Side-chain swaps in a nanobody against riboflavin kinase

The starting design was a 113-residue nanobody (VHH), modelled against a patch of helix, strand and loop on riboflavin kinase from an unclassified Candidatus Bathyarchaeota. All structures and binding changes here were computed predictions, not observations.

Target sequence: MFHYFGEGTLPETLVIKGKVFSGSGEGAKYVKLPWVKKQIAAKCGFTPYPGTLNVRLVEKNFVLKDLAKKVKAVEISSKEGFCRGVCFRAIFKDSTECVIVLPEITGYPDNIVEIVAPVNLREKFGLKDGETVEVKIVLE

Starting design: DVQLQASGGGSVQAGGSLRLSCVASQNVSNFVYMGWYRQVPGSQRERVALIVTGLTIYAGSVEGRFTISRDNAKNSIYLQMNNLKPEDSAVYYCRAYNSDSYWGQGTQVTVSS

Structure prediction before any mutation:
């Protein structure tokens, strides 16, 4: 049972869709940093798999950075030589607790989300490049 | 304190249209999301439509028939309801969320066969 779904009223979620693609993003590099992993574990309640599931958004005019200004996202403190970032609590395939990482890097693409979970999501769900997936962002 | 005032409910025959309005006491761009929910007696309140930044989401039963919109200049959101069906009859509530949840007064929509 995910701690996002306790007894009573469930929090509102935003479902976003995107296509899986391969490659190292800035989020994958960011999550591998020891202080980022430690903060995700402490603040989000799971030890992250050292990698991201990369998804190219299909929604027009949705920009994750705009949501970051409004939602109480989980802050990841900066370290010398590296930027700060934020994480959005999310749920993948209605079953797997995860976060979407957004490093505060100049030029970070507006149409990509990088998903971090306690497991390798691609392997767990047999995902292929180009496959459309849904991610539920927790808004509350 | 945030106040939401909903209006536009009423009685119509099946196939008809109604437009609900919700006016907020502060800038609507300050909320994480705003939306419309509906409730029939004996059931839980269900989400009808949600607007989050630039994205709109609809319940499957109303998609293609209902349109949520936002007018920042008037601090308002709207729900245009077309091709109404008897199963759309409910009390409709607007909601705004920003750390706390704020609800408008319900407005009754009644669709007769």
């Amino acid at each position: 049972m995910f701690h996002y779904f306790g007894e009573g009223t469930l929090p509102e979620t935003l479902v976003i869709k995107g296509k899986v693609f391969s490659g190292s993003g800035e989020g994958a590099k960011y999550v591998k940093l020891p202080w980022v992993k430690k903060q995700i574990a402490a603040k989000c309640g799971f030890t992250p798999y050292p990698g991201t599931l990369n998804v190219r958004l299909v929604e027009k005019n949705f920009v994750l950075k705009d949501l970051a200004k409004k939602v109480k996202a989980v802050e990841i403190s900066s370290k010398e030589g590296f930027c700060r970032g934020v994480c959005f609590r999310a749920i993948f395939k209605d079953s797997t607790e995860c976060v979407i990482v957004l490093p505060e890097i100049t030029g970070y693409p507006d149409n990509i989300v990088e998903i971090v979970a306690p497991v390798n999501l691609r392997e767990k769900f047999g995902l292929k490049d180009g496959e459309t997936v849904e991610v539920k962002i927790v808004l509350e | 304190d945030v106040q939401l005032q909903a209006s536009g409910g009423g009685s119509v025959q099946a196939g008809g249209s109604l437009r609900l309005s919700c006016v907020a006491s502060q800038n609507v761009s300050n909320f994480v999301y705003m939306g419309w929910y509906r409730q029939v007696p004996g059931s839980q309140r269900e989400r009808v439509a949600l607007i989050v930044t630039g994205l709109t989401i609809y319940a499957g039963s109303v998609e293609g028939r209902f349109t949520i919109s936002r007018d920042n200049a008037k601090n308002s959101i709207y729900l245009q309801m077309n091709n109404l069906k008897p199963e759309d009859s409910a009390v409709y509530y607007c909601r705004a969320y920003n750390s706390d949840s704020y609800w408008g007064q319900g407005t009754q929509v009644t669709v007769s066969s």

Numbering ran sequentially along each chain, not by an antibody scheme. The binder's CDR1 lay across target Lys70, Val71, Glu12, Leu139 and Glu140, while CDR2 met Leu14, Leu67, Lys70 and Leu139. Binder Tyr37 and Arg47, in the framework, made polar contacts with target Glu12, and Arg95 in CDR3 formed salt bridges to both glutamates. Every swap was made in the binder, on the best design so far, called the working design.

1. Predicted binding to the target, given p.Val52Thr, dropped. Val52 in CDR2 had rested against target Leu139, and the variant could not be placed reliably. Threonine has nearly the shape of valine but replaces a methyl with a hydroxyl, so the cost probably came from putting a polar group into a hydrophobic contact. The swap was dropped.

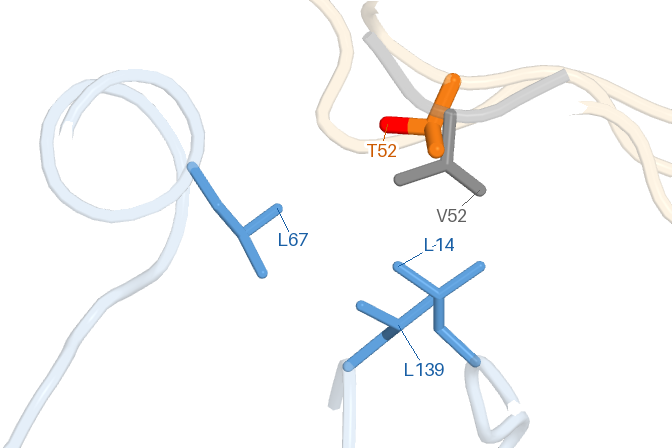
The p.Val52Thr swap near target Leu14, Leu67 and Leu139, with the old side chain gray, the new one orange and target residues blue. Each close-up shows one of several predicted models, with close polar atoms joined by dashes; the description keeps to bonds found in a majority of the models.

2. According to the structural model, p.Tyr33Glu with p.Leu55Arg greatly decreased binding. Tyr33 in CDR1 had lain against target Glu12 and Leu139 and hydrogen-bonded to Glu140, while Leu55 in CDR2 had covered target Leu14. No dependable pose emerged. A carboxylate between two glutamates and a charge beside a leucine were both plausible liabilities, though their effects could not be separated. Neither swap was kept.

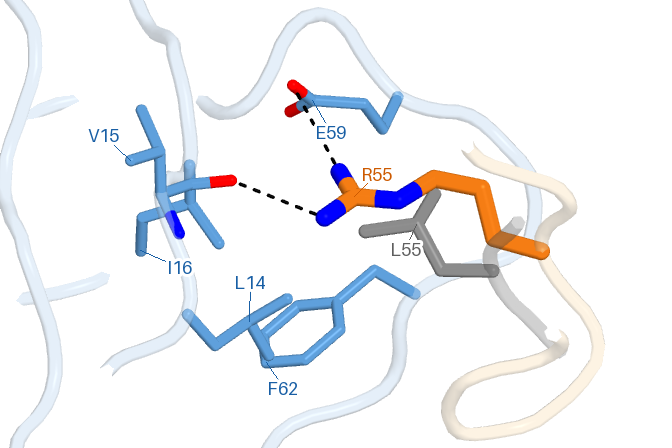
The p.Leu55Arg swap with target Leu14, Val15, Ile16, Glu59 and Phe62.

3. The predicted effect of p.Ser29Asp with p.Thr53Leu was stronger binding. In CDR2, Thr53 had touched target Leu67 and Lys70; Leu53 also reached Phe62 and Asp66. In CDR1, Asp29 kept serine's backbone hydrogen bond to target Lys70. Binder Leu50 gained contact with target Glu12, and binder Leu55 with Phe62. Binder Arg47 lost its hydrogen bond to the target Thr13 backbone, but binder Arg70 no longer sat near the like-charged target Lys70. Fuller hydrophobic cover of the helix and an acid near the lysine may each have helped. Both swaps entered the working design.

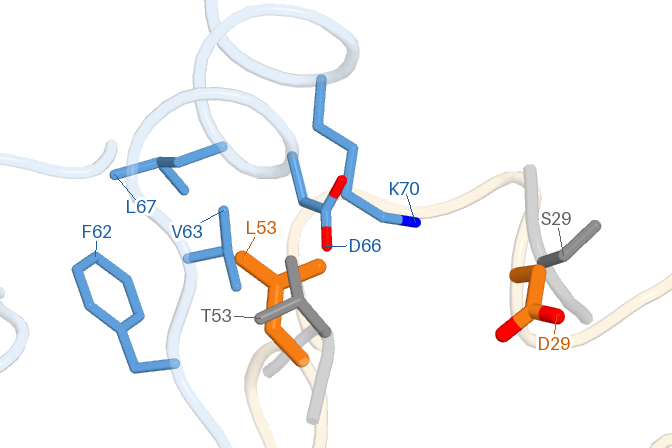
The p.Thr53Leu and p.Ser29Asp swaps with target Phe62, Val63, Asp66, Leu67 and Lys70.

4. For the p.Tyr97Phe variant, the interface was predicted to bind far worse. Tyr97 in CDR3 had leaned on target Glu140, and without its hydroxyl the binder's placement became uncertain. That hydroxyl had shown no hydrogen bond to the target, so the contacts did not explain so large a loss. Tyr97 stayed.

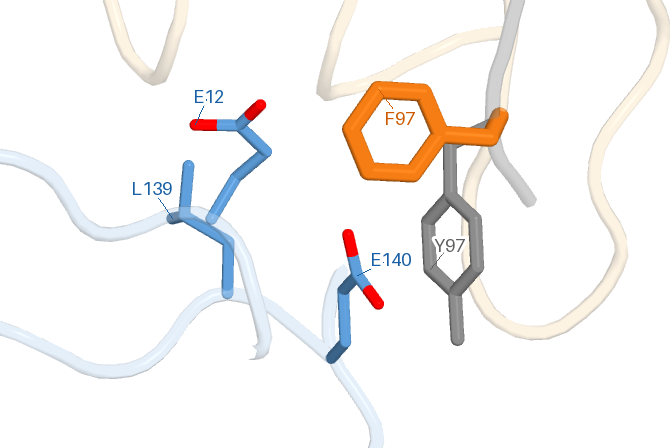
The p.Tyr97Phe variant laid onto the earlier design's pose, with target Glu12, Leu139 and Glu140.

5. With the binder carrying p.Leu53Phe, its computed affinity fell steeply. The ring kept leucine's contacts with target Phe62 and Asp66 but gave up Leu67 and Lys70, and binder Phe31 lost its backbone hydrogen bond to that lysine. A broad, rigid ring apparently fitted the helix less well than a branched chain, and may have unsettled CDR1. Leu53 was retained.

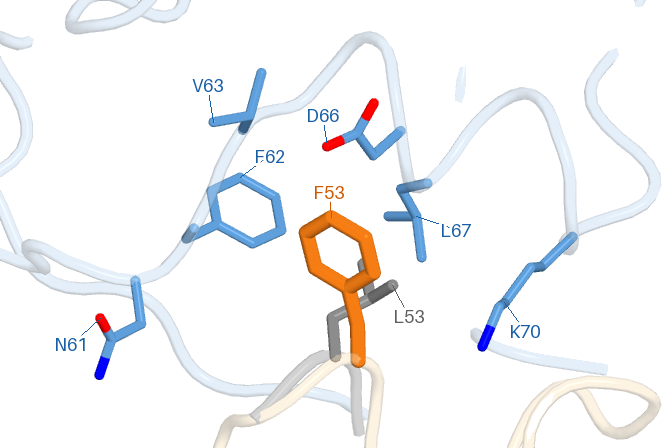
The p.Leu53Phe swap with target Asn61, Phe62, Val63, Asp66, Leu67 and Lys70.

6. With p.Asn30Tyr, p.Tyr33Gln and p.Tyr97Trp present, the binder's modelled hold loosened sharply. Asn30 in CDR1 had only grazed target Lys70, whereas binder Tyr33 had spanned target Glu12, Leu139 and Glu140, and binder Tyr97 had also met Glu140. The variant had no trustworthy pose. Losing the ring at 33 or adding bulk at 30 or 97 could each have contributed. All three were discarded.

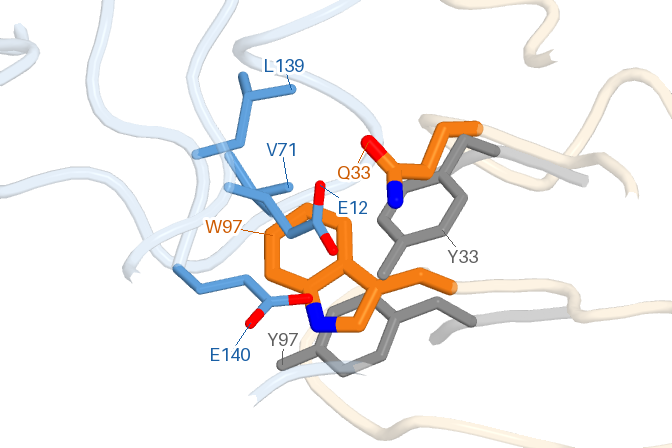
The p.Tyr97Trp and p.Tyr33Gln swaps with target Glu12, Val71, Leu139 and Glu140.

7. Predicted binding, given p.Asn30Asp, p.Tyr33Phe and p.Leu55Ile, rose. Binder Phe33 still lay against target Glu12, Leu139 and Glu140, suggesting that the ring mattered more than tyrosine's lost hydrogen bond to Glu140. Binder Ile55 kept target Leu14 and Phe62 but left Glu59. Binder Asp30 made no lasting contact, and binder Val52 slipped off target Leu14. With contacts only lost, the source of the gain was unclear, and no single swap could be credited. All three joined the working design.

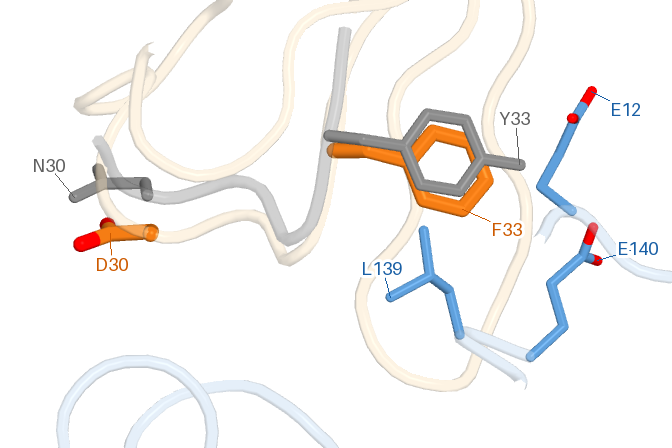
The p.Tyr33Phe and p.Asn30Asp swaps with target Glu12, Leu139 and Glu140.

8. According to the structural model, p.Ile57Phe decreased binding by a wide margin. Ile57 in CDR2 had only brushed target Thr13 and Leu14. Phe57 settled onto Leu14, but binder Ile55 left that residue and met target Asn61, while binder Val32 and Val52 both lost target Leu139. Binder Arg47 regained its bond to the target Thr13 backbone. The ring seemed to have won its own contact by displacing hydrophobic packing elsewhere, and it was not kept.

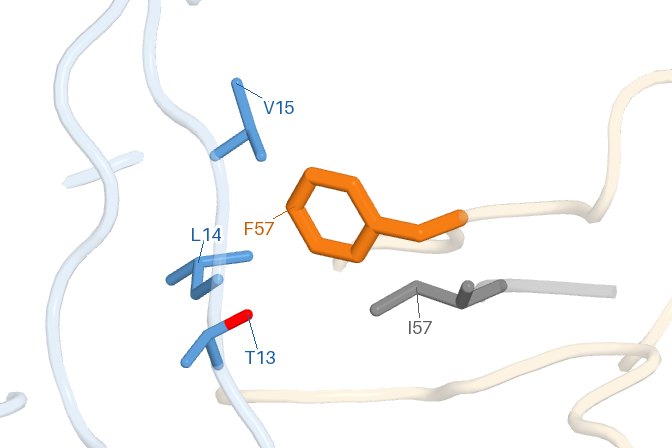
The p.Ile57Phe swap with target Thr13, Leu14 and Val15.

9. The expected effect of p.Phe33Trp was much weaker binding. Binder Phe33 had fitted among target Glu12, Leu139 and Glu140; with tryptophan, the model found no convincing arrangement. Since phenylalanine and tyrosine had both been accommodated, the fused rings were probably too large for the space. The working design kept Phe33.

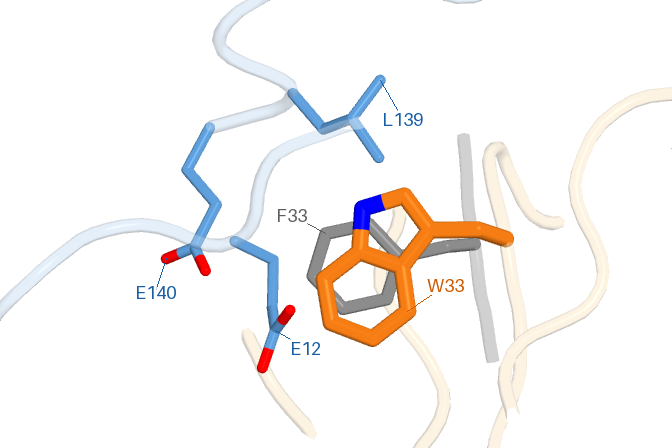
The p.Phe33Trp swap with target Glu12, Leu139 and Glu140.

10. For the variant combining p.Phe31Thr, p.Leu50Ile and p.Leu53Trp, the modelled interface bound far worse. Binder Phe31 had made a backbone hydrogen bond to target Lys70, Leu50 in CDR2 had touched target Glu12, and binder Leu53 had covered the helix. The new contacts could not be established. Crowding at 53 would have been consistent with round 5, but the other swaps remained possible causes. None was carried forward.

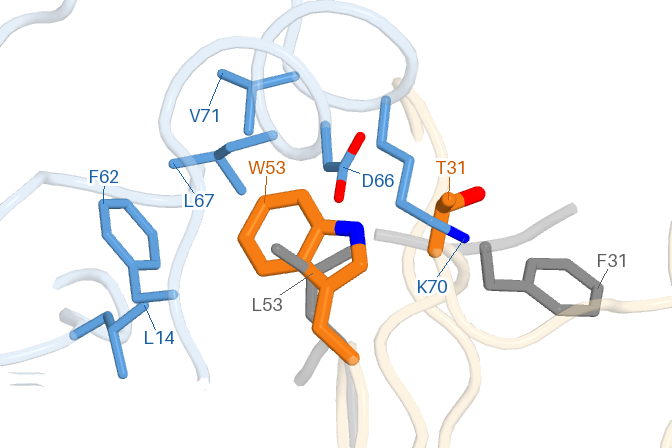
The p.Leu53Trp and p.Phe31Thr swaps laid onto the earlier design's pose, with target Leu14, Phe62, Asp66, Leu67, Lys70 and Val71.

11. When the binder carried p.Asp29Gly, p.Phe33Tyr and p.Tyr97Trp, its predicted affinity fell heavily. The replaced residues had held target Lys70, Glu12, Leu139 and Glu140, and the variant's pose was unresolved. Earlier working designs had tolerated Tyr33, which made added loop flexibility from glycine or the bulk of Trp97 likelier causes, though neither was tested alone. The working design stood.

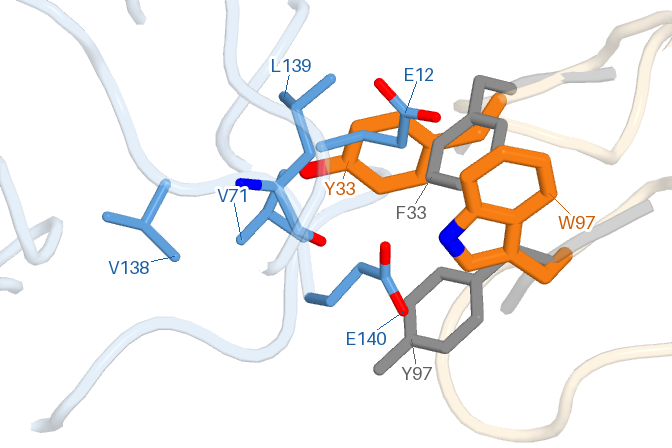
The p.Phe33Tyr and p.Tyr97Trp swaps laid onto the earlier design's pose, with target Glu12, Val71, Val138, Leu139 and Glu140.

12. Once p.Phe31Val and p.Leu50Pro were present, the binder's computed hold loosened greatly. The original residues had contacted target Lys70 and Glu12 respectively, and no reliable complex was obtained for their replacements. Proline restricts the backbone and removes an amide hydrogen, so it may have distorted the base of CDR2; losing the ring at 31 may also have reshaped CDR1. Both swaps were set aside.

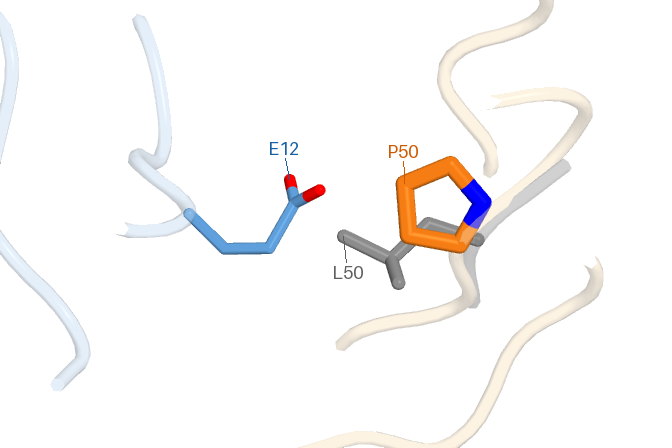
The p.Leu50Pro swap with target Glu12.

13. Modelled binding, given p.Phe33Tyr, p.Leu53Asn and p.Ile55Leu, dropped. Binder Tyr33 recovered its hydrogen bond to target Glu140, binder Arg95 gained a salt bridge to Glu12, and binder Leu55 kept target Leu14 and Phe62. However, Asn53 only skimmed the helix that leucine had covered. Target Lys70 lost its backbone hydrogen bonds with binder Asp29 and Phe31 and again lay near binder Arg70, while binder Leu50 left target Glu12. The polar residue at 53 plausibly loosened this side, although the other swaps also partly reversed round 7. Nothing was kept.

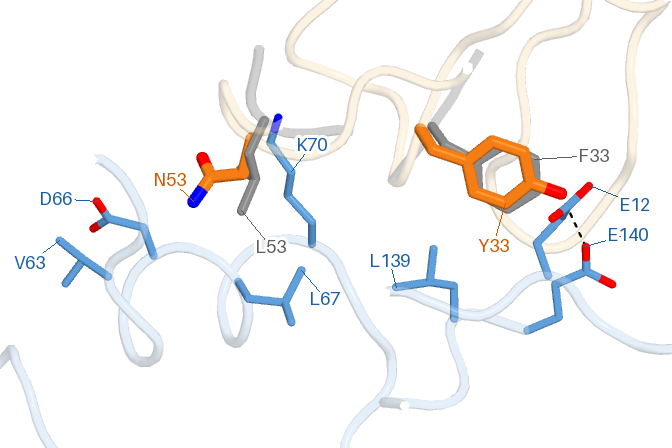
The p.Phe33Tyr and p.Leu53Asn swaps with target Glu12, Val63, Asp66, Leu67, Lys70, Leu139 and Glu140.

14. According to the structural model, p.Asp30Glu left binding essentially unaffected. Neither acid at this CDR1 position made a persistent contact with the target, so lengthening the side chain while keeping its charge presumably changed little. Asp30 remained in the working design.

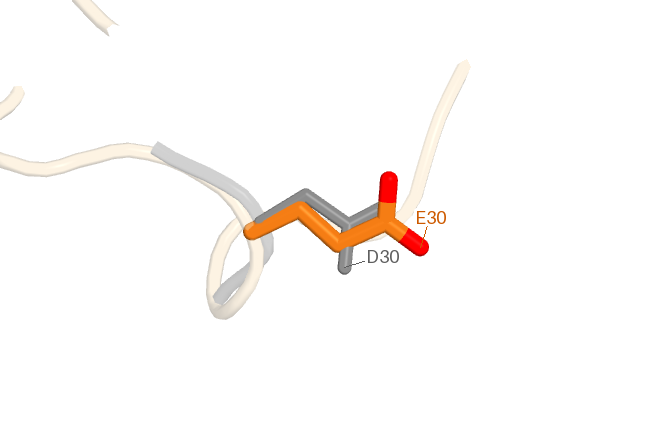
The p.Asp30Glu swap, with no target residue close enough to be drawn.

15. The predicted effect of p.Ile57Gln was stronger binding. Where isoleucine had scarcely reached the target strand, Gln57 hydrogen-bonded to the backbone of target Thr13 and Val15 and lay along Leu14 and Val15. Binder Val52 also regained target Leu14. Glutamine's slender chain ends in an amide that can both donate and accept hydrogen bonds, which probably suited exposed strand backbone better than isoleucine or the ring of round 8. The swap was kept.

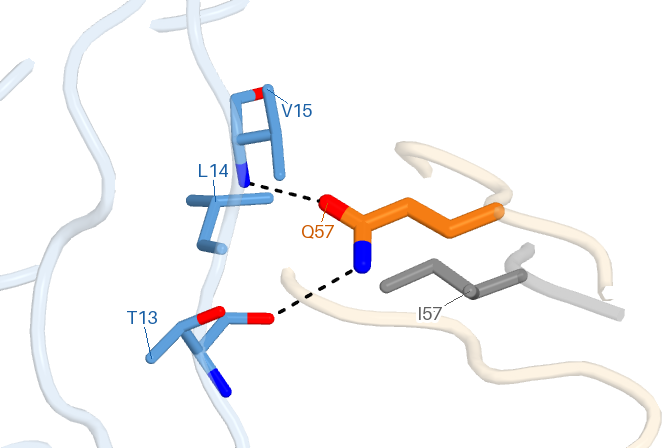
The p.Ile57Gln swap with target Thr13, Leu14 and Val15.

The best design overall came from round 15 and carried p.Ser29Asp, p.Asn30Asp, p.Tyr33Phe, p.Thr53Leu, p.Leu55Ile and p.Ile57Gln. It was predicted to bind far better than the start, with a confidently modelled interface.

Final design: DVQLQASGGGSVQAGGSLRLSCVASQNVDDFVFMGWYRQVPGSQRERVALIVLGITQYAGSVEGRFTISRDNAKNSIYLQMNNLKPEDSAVYYCRAYNSDSYWGQGTQVTVSS

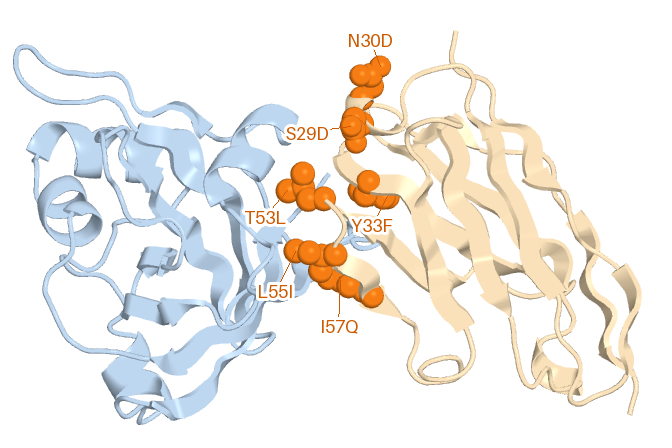
The whole final complex, with the target pale blue, the binder pale orange and the side chains that differ from the start as orange spheres.

Against this target, the predictions favored medium-sized aliphatic side chains in CDR2: Val52 against target Leu14 and Leu139, Leu53 against target Phe62 and the Asp66 to Lys70 helix, and Ile55 against target Leu14 and Phe62. They also favored a single aromatic ring at binder position 33, among target Glu12, Leu139 and Glu140, with binder Val32 bridging target Lys70 and Leu139.

Around that core, they favored polar partners: binder Gln57 for the target's strand backbone, binder positions 29 and 31 for backbone hydrogen bonds with Lys70, and binder Tyr97, hydroxyl intact, beside Glu140. Binder Tyr37 and Arg47 engaged target Glu12, and binder Arg95 engaged Glu140, though these three were never varied. Binder position 30 accepted either acid.

The clearest things to avoid, from single swaps in the binder, were phenylalanine at 53, 57 or 97, tryptophan at 33 and threonine at 52. Charges at 33 and 55, asparagine at 53, proline at 50 and replacements of Phe31 were disfavored only in combinations, so the case against each was less certain.